Substitutions in a helical minibinder against PaaY

The target is the phenylacetic acid degradation protein PaaY from Pseudomonadota.

Target sequence: MPLFEFNGMRPRVDPSAYVDPSAVVIGDVTIGARCYIGPHASLRGDFGAIVVEEGSNVQDGCVLHVGIGETCRLGVNSHIGHGAIVHGATLEPDTMIGMNAVVMDGATIGATTIVAACAFVKAGYDVPRGVLLAGMPGRVVRRLSDAEIDAKANGTRIYQQLAADCLRTIRPIDG

Starting binder sequence: NSDEAILARALYLNELILMVHVASEPDDEDAREVMEDAYEELQQLYEIASPKIKKVIREFMESYRKLMRER

In silico complex, binder last:
Amino acid sequence: MPLFEFNGMRPRVDPSAYVDPSAVVIGDVTIGARCYIGPHASLRGDFGAIVVEEGSNVQDGCVLHVGIGETCRLGVNSHIGHGAIVHGATLEPDTMIGMNAVVMDGATIGATTIVAACAFVKAGYDVPRGVLLAGMPGRVVRRLSDAEIDAKANGTRIYQQLAADCLRTIRPIDG
Amino acid sequence: NSDEAILARALYLNELILMVHVASEPDDEDAREVMEDAYEELQQLYEIASPKIKKVIREFMESYRKLMRER
Repeated sequence: MPLFEFNGMRPRVDPSAYVDPSAVVIGDVTIGARCYIGPHASLRGDFGAIVVEEGSNVQDGCVLHVGIGETCRLGVNSHIGHGAIVHGATLEPDTMIGMNAVVMDGATIGATTIVAACAFVKAGYDVPRGVLLAGMPGRVVRRLSDAEIDAKANGTRIYQQLAADCLRTIRPIDG
Repeated sequence: NSDEAILARALYLNELILMVHVASEPDDEDAREVMEDAYEELQQLYEIASPKIKKVIREFMESYRKLMRER
């Protein structure tokens, strides 16, 4: 069972969300409709709260954590790539955090923004909407095209379908 | 189970294409080769996918073409 109570706090998971059996979800965590939580993802709502709004994906190996009394919030249709770390940040809707990127406490990622793979978003960084942020340290490189925003949206929509398919078909193999 | 494996691979290729595209300049030949190789694999997956999965892959291939026109 990937869901754990901590200090009387229990994860709340929408019935239409998929949470992989190998994920770990602890404490004050809310997971909205049609979300996909991948293998070995760690969502730990012990010091503070984690909110994953509807339509979001948290791919394999991702880490969501948060400081004391704070909230880490992934807005509607957030797309968190393999191995990314989102620590105490706020993602506005339709954002993408590239694989192995790191987003630090108090950062706000504006709607539709893409954080490139392996980028580092410093604490407190107010990243504008609709931009590409890249590098270490992360900087706004340019605005995104409509094609880029649409490409992200298409991938995110398919993860929502994958969540439904996984709920229907994934079974542990008994020995 | 081949539908699920095909879908998972297609999703990976689509994300790879987008990430390489945003991380590279339009004249980056290495990036273009990676994107083209990924697109060729999408085409191969398309040929063996069920009708439901073909629809998804077609959308990814269309996204690729739009991104390449920007380069």

All structures and changes in binding described here are computational predictions, and none has been confirmed by measurement.

The first step, E15->D in helix 1 of the binder, is predicted to be beneficial. The glutamate hydrogen-bonds to Q59 of the target and rests against M96 and M99, whereas the aspartate hydrogen-bonds to target H79. Binder L18 also gains contact with target E148. The shorter side chain keeps the carboxylate but may seat it more comfortably among these loop residues. This variant becomes the current lead.

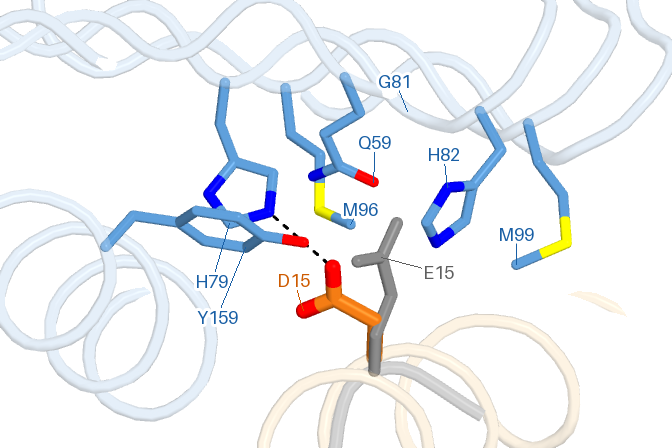
E15->D near target Q59, H79, M96 and M99, with the old side chain in gray, the new one in orange and target residues in blue. The close-ups each come from a single predicted structure, whose polar contacts are dashed; the discussion ignores those that don't recur across predictions.

At the same position, D15->I comes out far behind in the prediction. Isoleucine cannot make the aspartate's hydrogen bond to target H79, and the binder no longer settles into a reliable placement. Putting a branched hydrocarbon against a polar partner is a plausible cause. D15 is kept.

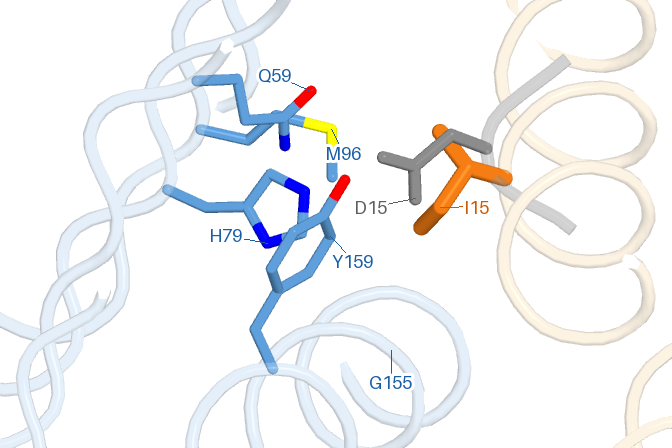
D15->I beside target Q59, H79 and M96.

D15->L is predicted to be strongly deleterious as well, and leaves the complex uncertain. Leucine branches farther from the backbone than isoleucine and suits a helix better, so the shared problem is more likely the loss of the polar group that engages target H79.

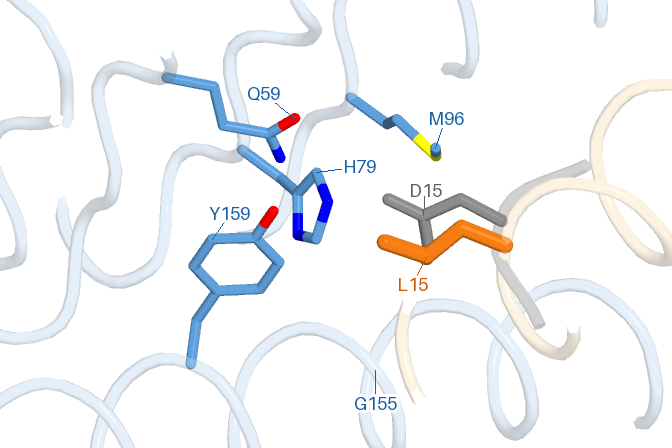
D15->L with target Q59, H79 and Y159.

One turn along helix 1, M19->R falls far behind the current lead in the prediction. The methionine lies against target M96, A116 and A117, and with arginine no dependable binding mode emerges. This largely nonpolar patch may have no place for a bulky, positively charged group. M19 stays.

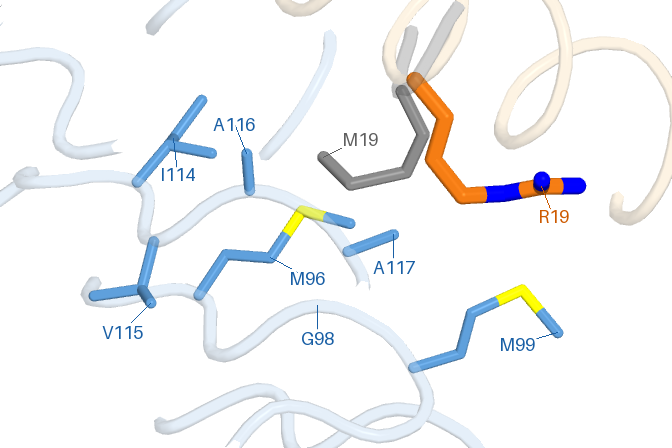
M19->R among target M96, M99, A116 and A117.

In helix 3 of the binder, K52->R is predicted to be beneficial. Both side chains form a salt bridge with target D165 and sit near the like charge of target R168, but arginine adds a hydrogen bond to Q161. Binder E4 also comes into contact with target T169. The broader guanidinium group may help by reaching both polar partners at once, and R52 is carried forward.

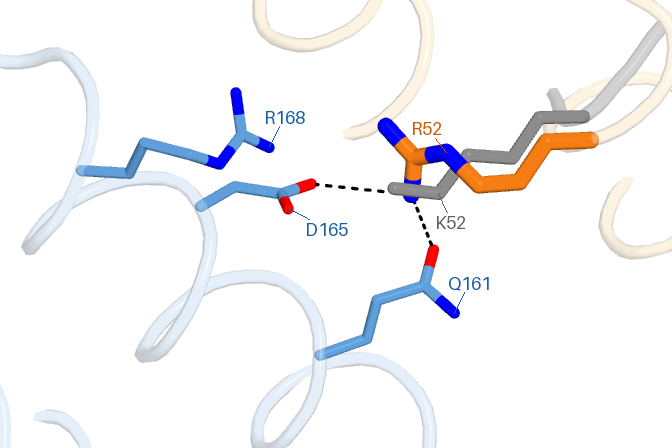
K52->R near target Q161, D165 and R168.

The prediction for L67->E, toward the end of helix 3, is strongly deleterious. Leucine covers target A147 and E148, while the glutamate variant cannot be placed with confidence. Losing nonpolar cover and bringing a negative charge next to target E148 could both contribute, and the current lead retains L67.

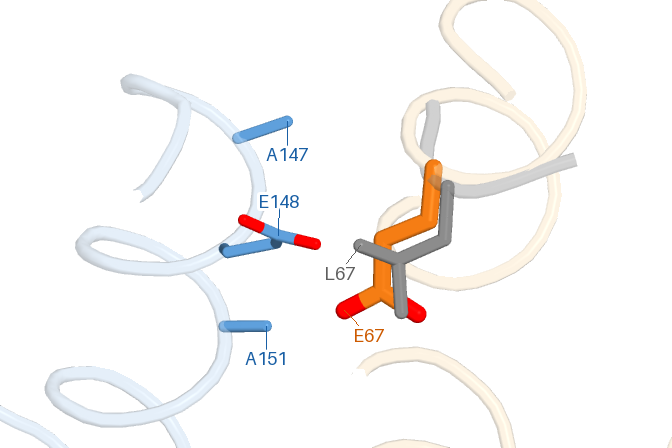
L67->E facing target A147, E148 and A151.

The next step combines D15->F with E70->V and comes out far behind in the prediction. It removes the hydrogen bonds from binder D15 to target H79 and from binder E70 to target S145, and yields no trustworthy complex. The result agrees with the earlier hydrophobic substitutions at position 15, but the two effects cannot be separated. Neither substitution is kept.

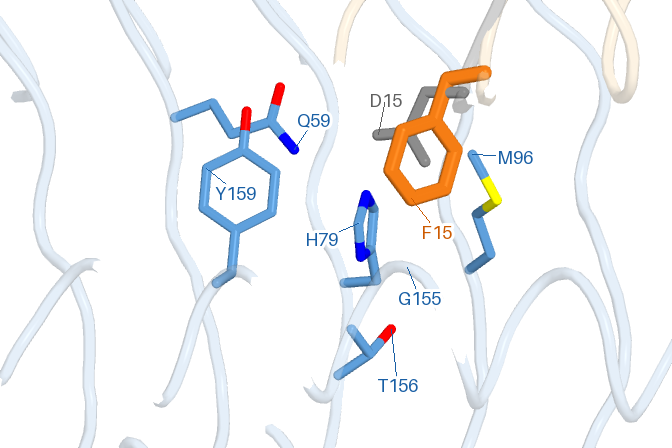
D15->F, one of the paired substitutions, with target Q59, H79 and Y159.

M19->H is predicted to be strongly deleterious. Histidine keeps the methionine's contact with target M96 and adds M99, but elsewhere binder L7 and L11 lose target L162, and binder R52 loses its salt bridge to D165. The rigid ring may shift the binder enough to loosen distant parts of the interface. The current lead is unchanged.

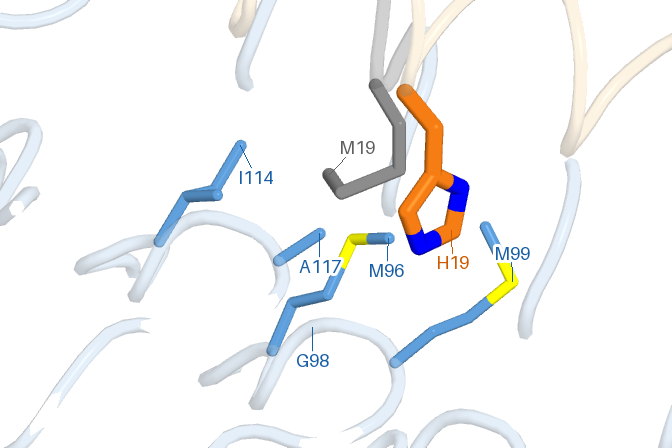
M19->H beside target M96, G98 and M99.

For M19->E, the predicted effect is neutral. Glutamate retains target M96, extends to G98 and M99, and hydrogen-bonds to the backbone of M99. The site therefore need not be strictly hydrophobic: it seems to accept a flexible side chain of about methionine's size, with the hydrogen bond perhaps offsetting the cost of burying a charge. Without a gain, M19 remains.

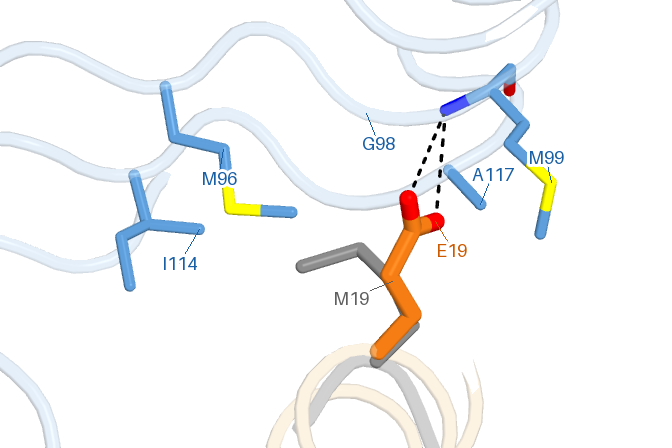
M19->E with target M96, G98 and M99.

L11->K, in helix 1, comes out far behind in the prediction. The leucine nestles against G155, I158, Y159 and L162 on a target helix, and the lysine variant finds no convincing position. Burying a charge in this hydrophobic patch is the likely penalty, so L11 is retained.

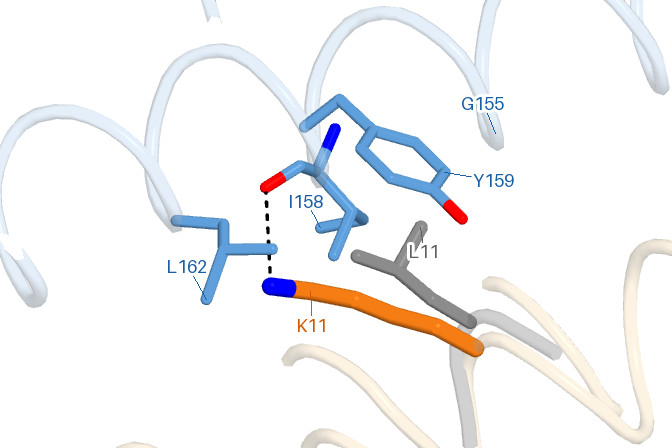
L11->K against target G155, I158, Y159 and L162.

A8->R, one turn earlier in that helix, is predicted to be strongly beneficial. Alanine makes no consistent contact, whereas arginine hydrogen-bonds to target Y36 and lies along target L162, although binder E4 stops packing against target T169. Arginine probably suits the site because its aliphatic stem can cover the leucine while its polar tip reaches the tyrosine. The variant becomes the current lead.

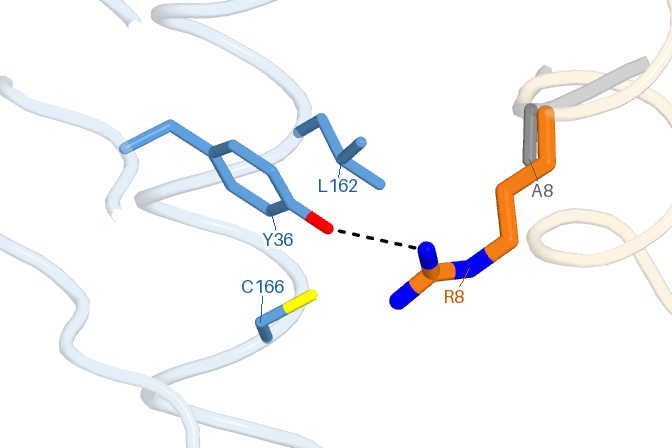
A8->R near target Y36, L162 and C166.

Made together, E4->V in helix 1 and V56->A in helix 3 come out ahead in the prediction. Position 4 trades a hydrogen bond to target T169 for packing against target D165, and position 56 still touches target I158 with its smaller side chain. Binder L7 gains target Q161, while binder D15 gains a hydrogen bond to target Q59 and contact with M96. Removing an acid near target D165 may help, as may a closer fit over I158, but neither substitution is tested alone. Both are carried forward.

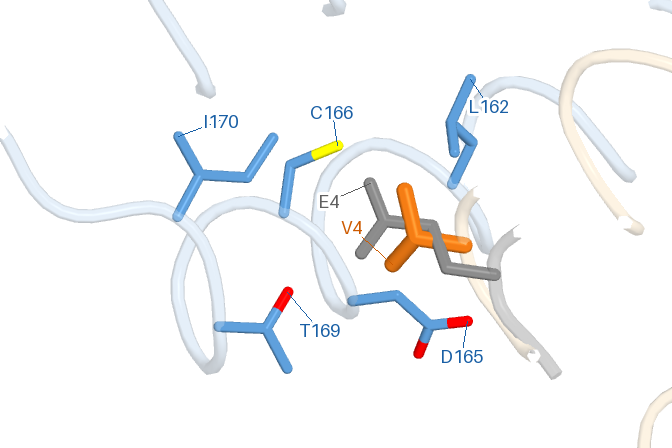
E4->V, one of the paired substitutions, near target D165, C166 and T169.

K66->R, in helix 3, is predicted to be neutral. Lysine only grazes target A147, while arginine rests on A147 and D150 and forms a salt bridge with the latter. Binder L67, however, loses target A151. That loss may cancel the gain, or a salt bridge at the edge of the interface may be worth little. K66 stays.

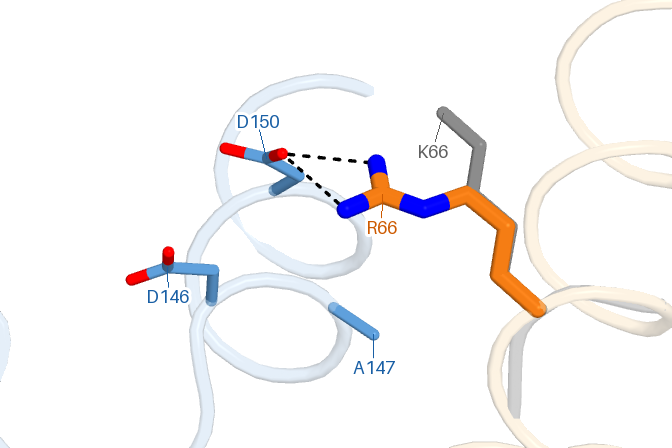
K66->R beside target D146, A147 and D150.

The reversion R52->K comes out level with the current lead in the prediction. Either residue pairs with target D165 near R168, and in this background arginine no longer shows its hydrogen bond to target Q161. Its earlier advantage thus appears to depend on the rest of the binder. R52 is left in place.

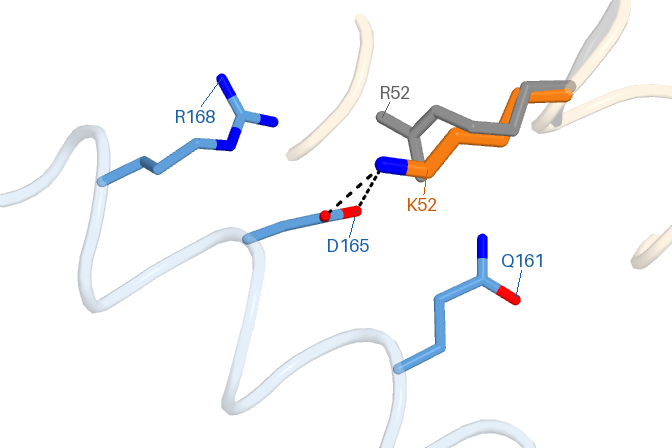
R52->K with target Q161, D165 and R168.

The pair L11->I and L67->A is predicted to be strongly deleterious. Isoleucine keeps target I158, Y159 and L162 but loses G155, and alanine gives up the leucine's hold on target A147, E148 and A151. The backbone of binder V22 gains a hydrogen bond to target R142, and binder E70 moves away from the like charge of target E148, evidently without making up the difference. Poorer packing at either position could be responsible, and both leucines are retained.

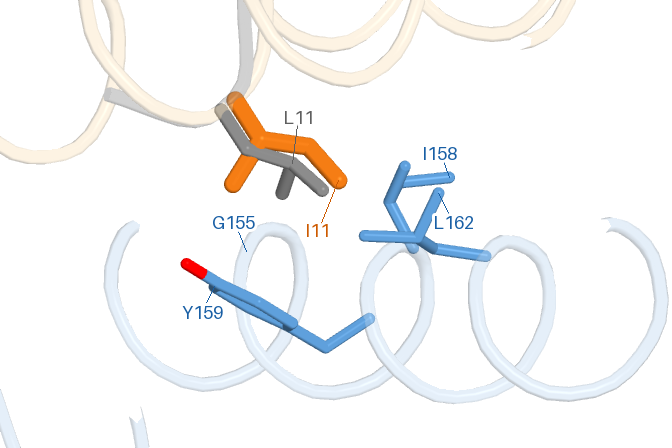
L11->I, one of the paired substitutions, against target G155, I158, Y159 and L162.

With E70->D, near the binder's C-terminus, the prediction is neutral. Glutamate hydrogen-bonds to target S145 but lies close to the negative charge of target E148, while the shorter aspartate does neither and only brushes A147. Binder S63 also loses its hydrogen bond to target N154. Reduced repulsion may balance the lost bonds, and E70 is kept.

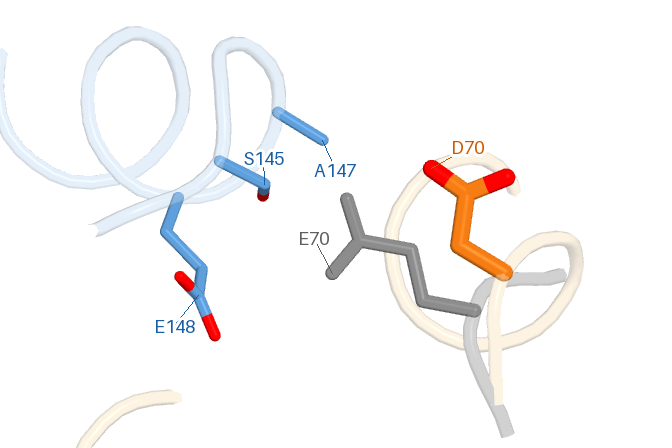
E70->D near target S145, A147 and E148.

The best design overall carries E4->V, A8->R, E15->D, K52->R and V56->A. It comes out far ahead of the starting binder in the prediction, with a confidently modelled interface.

Final binder sequence: NSDVAILRRALYLNDLILMVHVASEPDDEDAREVMEDAYEELQQLYEIASPRIKKAIREFMESYRKLMRER

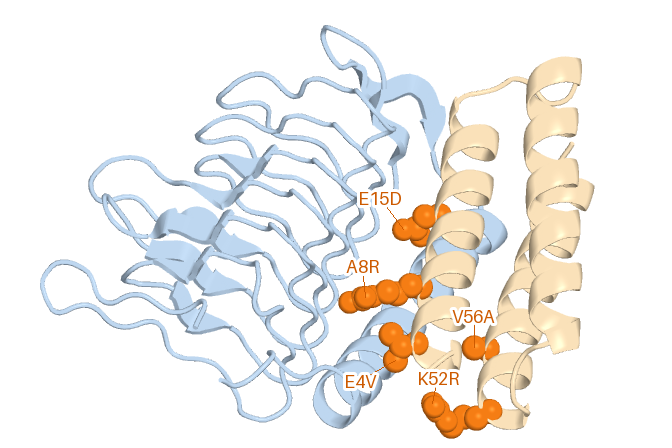
The whole final complex, with the target in pale blue, the binder in pale orange and the side chains that differ from the start as orange spheres.

The predictions favor a binder that lays nonpolar side chains along the target helix running from A147 to T169. Binder L11 covers target G155, I158, Y159 and L162, flanked by binder L7, A56 and F60 around target I158, while binder L18 and L67 cover the region of target E148 and A151. Leucine is the preferred residue among those tried at positions 11 and 67. Around this core, the predictions favor a short acid at position 15 for target H79 and Q59, arginine at position 8 for target Y36 and L162, and either basic residue at position 52 for target D165. Position 19, against target M96, accepts methionine or glutamate, and valine at 4 with alanine at 56 is favored as a pair. The substitutions to avoid are hydrophobic residues at 15, arginine or histidine at 19, lysine at 11, glutamate at 67, and isoleucine at 11 combined with alanine at 67. Conservative exchanges at the peripheral positions 66 and 70 make little predicted difference.